# Mutating a minibinder against an RHS repeat protein

The target is an RHS repeat protein from Coprococcus catus.

Target sequence: MSQDRDRLTKITHNGFDYTFAYDGFGNRKSVSIAGKAAVSHDYKAKNGNLLKSTYANGWEVAYTCDNLDRVTEVKASKDGTSYTIGRYIYDKLGRVARFVDGQVSGKSIRNMGIWKWFR

Starting binder: RFYFDLENLKSPEDFIEAHIQFFHRALEVLQEAKRKGASKEKIQAIEAAIDLIMLSLDEKNKDLAKALLKTAQSVLN

Predicted starting complex, target first:
């Protein structure tokens, strides 16, 4: 069931098909992998900000945005355990100037040891 | 460029760390693309990469998990 024109509806990579469905507002509603529904997204009706993604593996991701619709905090949860993945601080040009590692409940996430990023 | 050595993921903790770092990179790429006025198709592809990263977290089929992460990495670069 195609969502139609001007939208990414399918990616095929490494032998797996990833298909995307959109709601009536054009927001990415769901993703299927190999024909099986895998994720759904909930958006704030007022402004279309992504509020939450729910994954078939039991994970949920919740987003906090600023007044410019930029993500400032992301939390993931599963089985009642919540992890703050991180917070994002933006410079005057709207670029991510810094992310601050989140506090995983009861666990410390090692910071950026494998890669470096620049603005 | 962002490159993560997926072949050196040896423990569940390494997988969690990799996913967190992939997720942070994906959000950075997304916000930069939005700031630069990238096409709707490009924005949606980056958002799809985020979904693939999250779906690989507890994926028992390691070939599928690596494919999900490799696809996400390709989109983000």
């Amino acid at each position: 069931m195609s969502q139609d024109r001007d939208r990414l509806t399918k990616i095929t990579h490494n032998g797996f098909d990833y298909t995307f469905a959109y709601d009536g507002f054009g927001n990415r509603k769901s993703v299927s992998i190999a024909g099986k529904a895998a994720v759904s997204h909930d958006y704030k009706a007022k402004n279309g900000n992504l509020l939450k993604s729910t994954y078939a593996n039991g994970w949920e991701v919740a987003y906090t945005c600023d007044n410019l619709d930029r993500v400032t905090e992301v939390k993931a949860s599963k089985d009642g355990t919540s992890y703050t993945i991180g917070r994002y601080i933006y410079d005057k040009l709207g670029r991510v100037a810094r992310f601050v590692d989140g506090q995983v409940s009861g666990k410390s996430i090692r910071n950026m040891g494998i890669w470096k990023w620049f603005r | 460029r962002f490159y993560f050595d997926l072949e050196n993921l040896k423990s569940p903790e390494d997988f969690i760390e990799a996913h967190i770092q992939f997720f942070h990179r994906a959000l950075e790429v997304l916000q930069e693309a939005k700031r630069k006025g990238a096409s709707k198709e490009k924005i949606q592809a980056i958002e799809a990469a985020i979904d693939l990263i999250m779906l690989s977290l507890d994926e028992k089929n390691k070939d599928l998990a690596k494919a999900l992460l490799k696809t996400a990495q390709s989109v983000l670069n």

All structures and binding changes here are a computational model's predictions, not experimental observations.

## Design 1

Do the binder mutations E17K, Q21Y and Q31F favour binding or disfavour it?

Neither, the prediction suggests, so the starting binder remains the running best. On helix 1, K17 gains packing against target V104, I109 and M112, Y21 hydrogen-bonds to target R110, and position 31 trades target Y90 for V71 and Y88. The pose shifts, and the extra contacts bring no evident benefit.

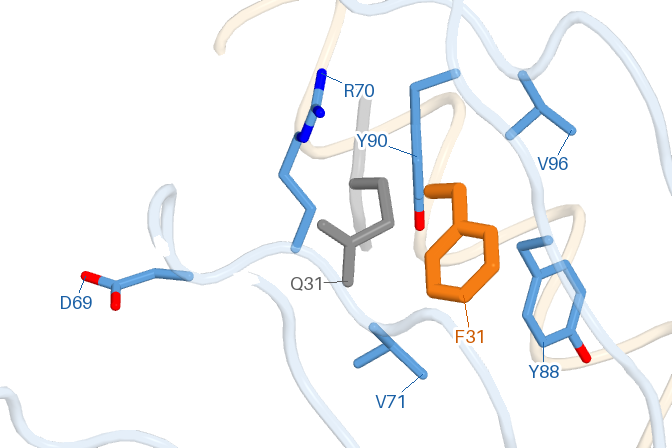
Q31F beside target V71, Y88 and Y90, with the old side chain gray, the new one orange and target residues blue. The close-ups each come from a single predicted structure, whose polar contacts are dashed; only those that persist from model to model count as bonds in the text.

## Design 2

Do Q21R, Q44N and E47Q raise binding?

They are predicted to, and all three carry forward. On helix 2, N44 packs against target R28 and forms a backbone hydrogen bond with it, where Q44 only grazed the surface. Q47 gives up E47's salt bridge to that arginine, and position 21 still has no stable partner. The shorter asparagine may suit the shifted pose, but its contribution is not isolated.

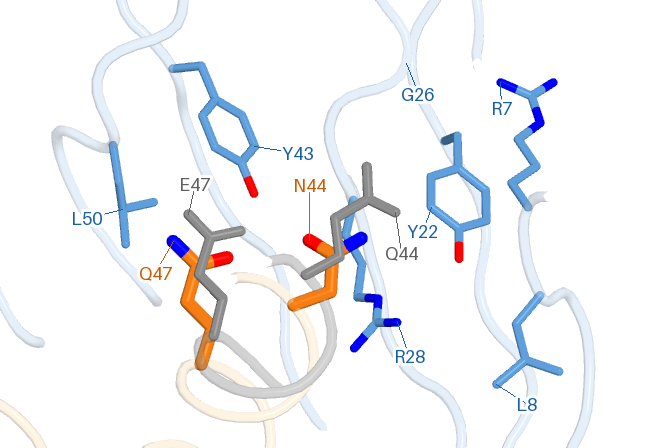
Q44N and E47Q near target R28, Y43 and L50.

## Design 3

Is the T71N, S74D, V75F variant worse at binding than the running best?

No, their predicted binding is comparable, and the running best stands. On helix 3, position 71 swaps its hydrogen bond to target H13 for bonds to target N14 and Y18. At previously unengaged positions, D74 bonds to target H13 and F75 meets target I11. These additions do not explain the flat result.

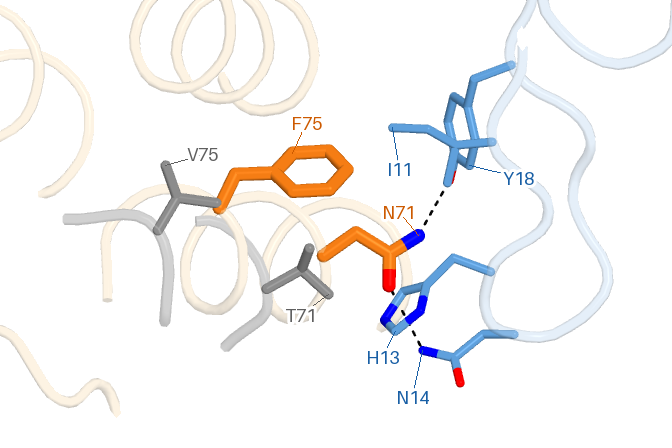
T71N and V75F with target I11, H13, N14 and Y18.

## Design 4

Relative to the running best, is the I20V, D51W, D58W variant a tighter or a looser binder?

Far looser in the model, with no reliable bound arrangement. In the running best, I20 touches target I109, D51 hydrogen-bonds to target H41 and Y55, and loop residue D58 bonds to target W59 and pairs with target K78. Bulky, uncharged tryptophans probably cannot replace those aspartates.

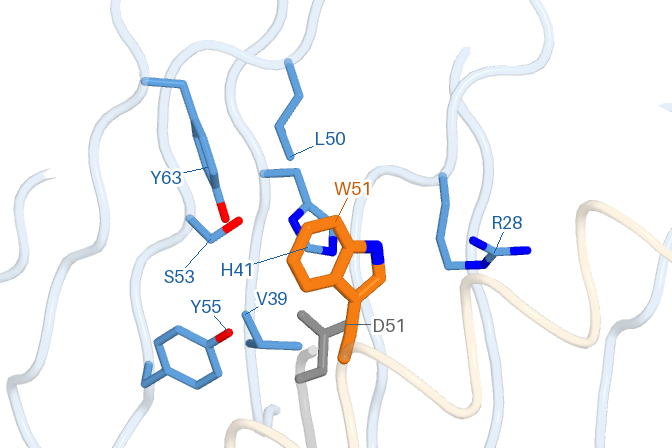
D51W among target V39, H41 and Y55.

## Design 5

How do Q31H, K40M and D51I rate as changes to binding?

Very harmful, most likely: the model cannot place this binder with confidence. Beforehand, Q31 rests on target V71 and K40 hydrogen-bonds to target N27. Losing D51 is the feature shared with design 4, and isoleucine's side chain cannot accept hydrogen bonds from target H41 or Y55.

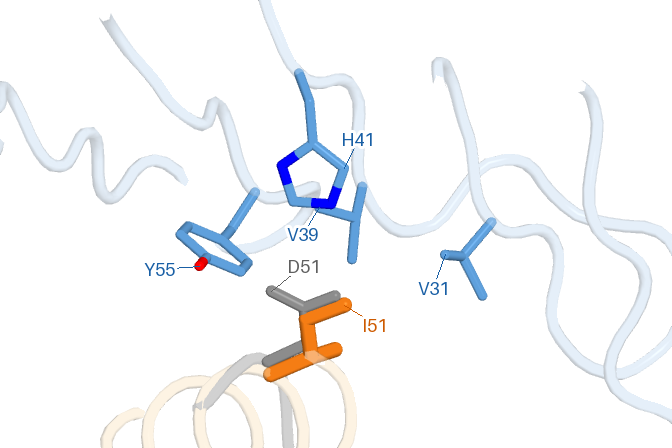
D51I, laid onto the earlier design's pose, near target V39, H41 and Y55.

## Design 6

Do R21K, L27M and L55F favour binding or disfavour it?

Neither, by prediction, so none is kept. Position 21 stays unengaged, while M27 adds target Y63 and V71 to its packing and F55 adds target I33. Elsewhere, hydrogen bonds from binder N44 and D58 disappear, perhaps offsetting the wider hydrophobic contact.

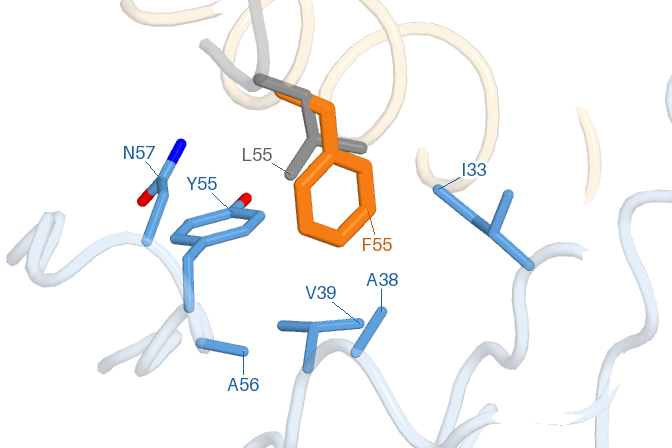
L55F against target I33, A38, V39 and Y55.

## Design 7

Do I20M, R21V and D51T raise binding?

They don't; predicted binding falls sharply, and no dependable pose emerges. I20 had target I109 as a partner, whereas R21 had none. Threonine is polar, but neutral and shorter in reach than aspartate. Tryptophan, isoleucine and threonine at 51 all accompany collapse, suggesting that target H41 and Y55 prefer the carboxylate, although other mutations come along each time.

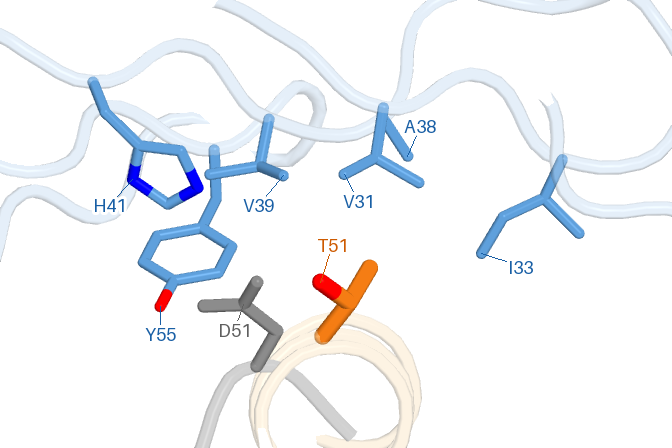
D51T near target V39, H41 and Y55.

## Design 8

Is the H24I, E28H, T71N variant worse at binding than the running best?

No, it is predicted to be far better, and it becomes the running best. I24 keeps H24's contact with target I85 and adds target F99, a hydrophobic pair suited to isoleucine. Where E28 had no lasting partner, H28 packs against target Y88 and F99 and hydrogen-bonds to that tyrosine. N71 touches target H13 without T71's hydrogen bond.

The pose shifts, bringing binder P12 and E13 onto target W115. Since T71N also appears in the neutral design 3, the helix 1 pair is the likelier cause, though unproven.

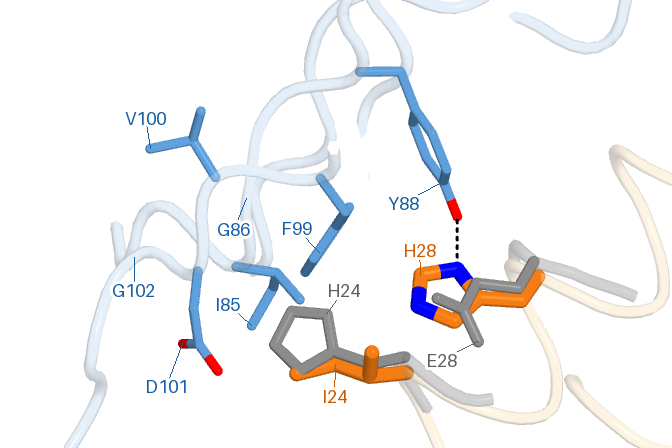
H24I and E28H with target I85, Y88 and F99.

## Design 9

Is the V29L, L57I, S74D variant a tighter or a looser binder than the running best?

Looser, as modelled. Position 29 stays out of contact, and D74 only brushes target H13 and N14. At the end of helix 2, I57 retains target W59 but loses target M112, possibly because it branches closer to the backbone than leucine. The pose moves, and binder P12 leaves target W115 and F118.

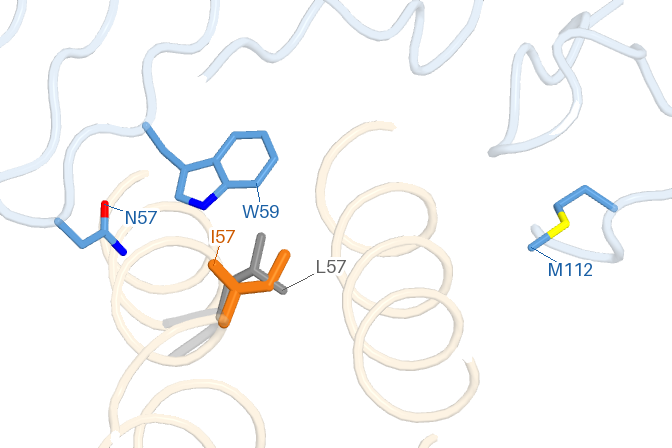
L57I beside target N57, W59 and M112.

## Design 10

How would you rate E13K, N44G and E59A for binding?

Harmful, most likely, judging by the prediction. E13 forms a salt bridge with target R110 and packs against target G106, K107 and W115. K13 holds none of these, plausibly repelled by the positive charges. G44 keeps the backbone bond to target R28 but loses the packing, and A59 loses the loop's backbone bond from that position to target W117.

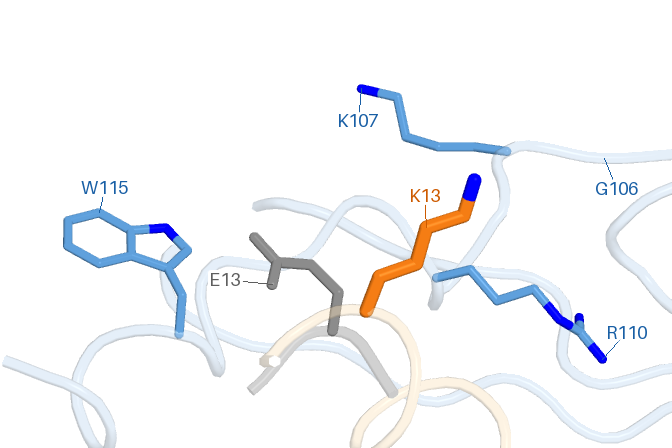
E13K near target G106, K107, R110 and W115.

## Design 11

Do I16V, I24H and H28E favour binding or disfavour it?

They strongly disfavour it in the model. Restoring H24 loses target I85, and restoring E28 loses that position's hold on target Y88 and F99. The smaller V16 touches target R110 instead of G106, I109 and I114. This supports the reading of design 8, although I16V may share the blame.

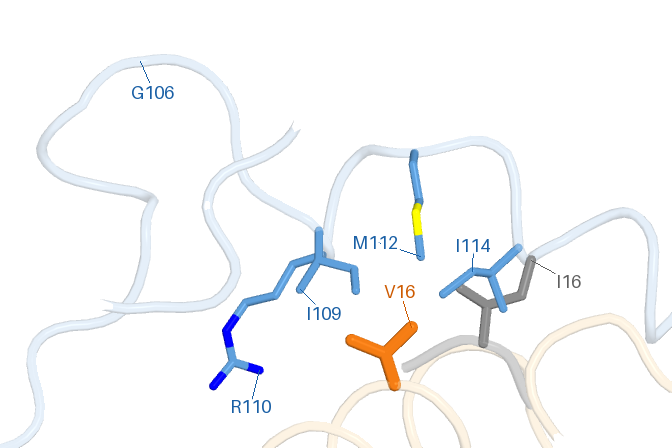
I16V among target G106, I109, R110 and I114.

## Design 12

Do Q31I, A65Y and A67N raise binding?

They don't; computed binding drops. I31 keeps target Y88 but loses target V71. On helix 3, A65 sits against target W117 and A67 against target N14, whereas Y65 has no stable contact and N67 hardly reaches its partner. Small side chains may fit better here, though the whole pose also moves.

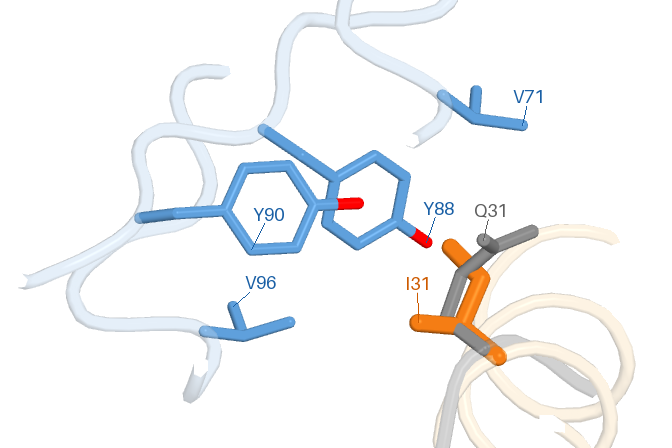
Q31I with target V71, Y88 and Y90.

## Design 13

Is the I20Y, I24Q, K60R variant worse at binding than the running best?

Yes, it is predicted to be worse. As the pose shifts, position 20 moves from target V104 to D101 and I109. Q24 loses target I85, consistent with a preference for a nonpolar side chain there. R60 avoids K60's closeness to the like-charged target K116, but forfeits a backbone hydrogen bond to target W117.

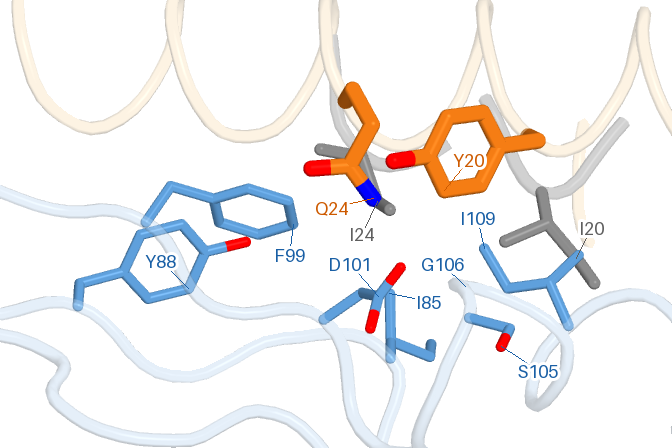
I20Y and I24Q near target I85, F99, D101 and I109.

## Design 14

Relative to the running best, does the L27F, H28L, I50V variant bind more tightly or more loosely?

Much more loosely, the model predicts. F27 extends from target V74 to Y63, V71 and Y88, while position 50 loses only glancing contacts. L28 still touches target Y88 but lacks histidine's hydrogen bonds, a plausible cost. Binder E13 also loses its packing.

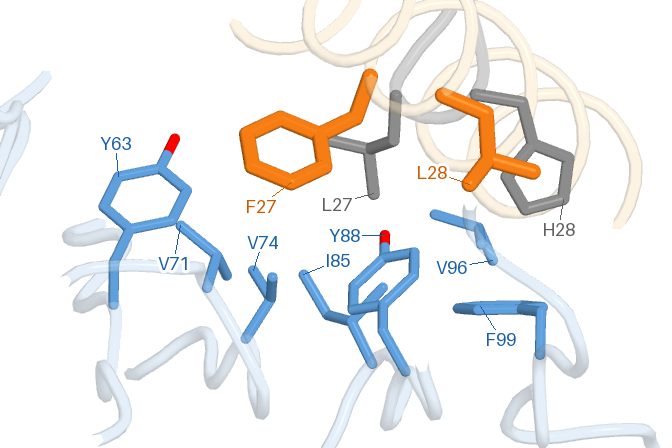
L27F and H28L among target Y63, V74, Y88 and F99.

## Design 15

How do L27F, E59D and K62R rate as changes to binding?

Probably harmful, going by the model. F27 again broadens its packing, but D59 and R62 both let go of target W117 in a shifted pose. The drop is milder than in design 14, hinting that keeping H28 matters, though the other mutations differ too.

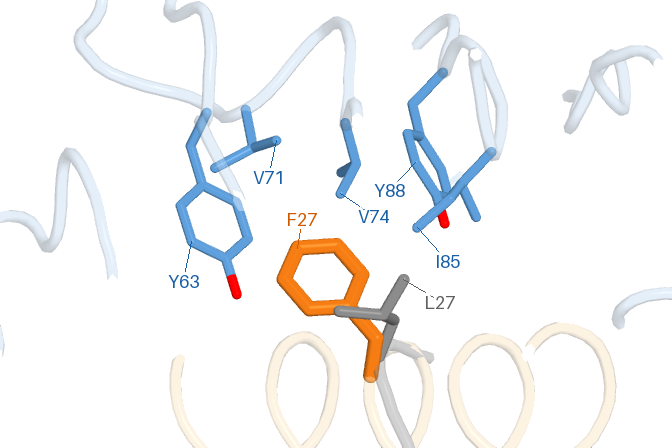
L27F against target Y63, V71, V74 and Y88.

## Design 16

Do Q31E, R35K and A67P favour binding or disfavour it?

They are predicted to disfavour it greatly. E31 still meets target V71 and Y88, K35 still meets target R95, and position 67 moves from target N14 to H13, so local contacts explain little. Proline may distort helix 3, or glutamate's charge may suit its hydrophobic neighbours poorly. Binder E13 again loses its packing.

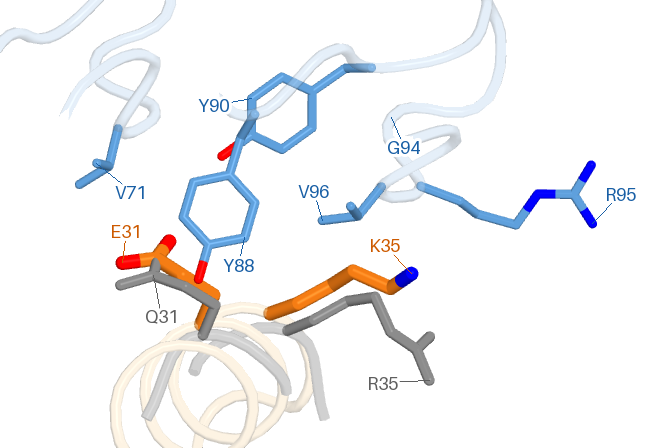
Q31E and R35K near target V71, Y88 and R95.

## What this target wants

The best overall is design 8, predicted to bind far better than the start. It carries Q21R, H24I, E28H, Q44N, E47Q and T71N.

Final binder: RFYFDLENLKSPEDFIEAHIRFFIRALHVLQEAKRKGASKEKINAIQAAIDLIMLSLDEKNKDLAKALLKNAQSVLN

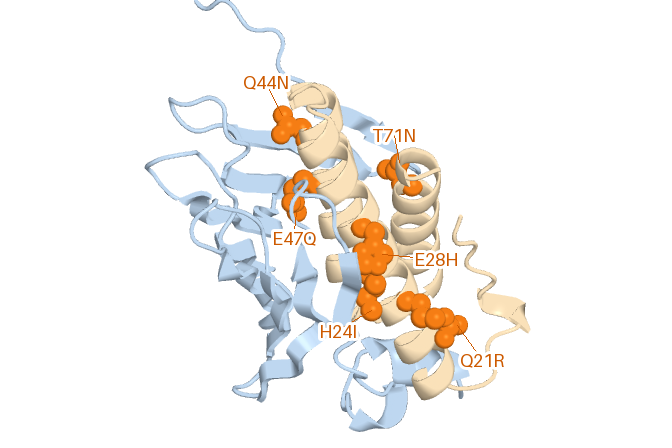
The whole final complex, with the target pale blue, the binder pale orange and side chains that differ from the start as orange spheres.

On binder helix 1, the predictions favour hydrophobic F23, I24 and L27 over target V74, I85 and F99, and a ring at 28 that can both pack and hydrogen-bond with target Y88. Nonpolar P12, F15 and I16 cover the target helix around I114, while acidic E13 pairs with target R110. Every design after the eighth loses some E13 packing, even through distant mutations.

On helix 2 and the following loop, they favour aspartate at 51 for target H41 and Y55, hydrophobic M54, L55 and L57 around target Y55 and W59, and acidic D58 opposite target K78. Binder E59, K60, K62 and the small A65 hold target W117.

The predictions argue against replacing D51 or H28, placing a positive charge at 13 or a polar residue at 24, and putting bulk or proline in place of the alanines at 65 and 67. Each preference is inferred from grouped mutations. Extra packing, as at 27 and 55, does not reliably improve predicted binding when existing contacts are lost elsewhere.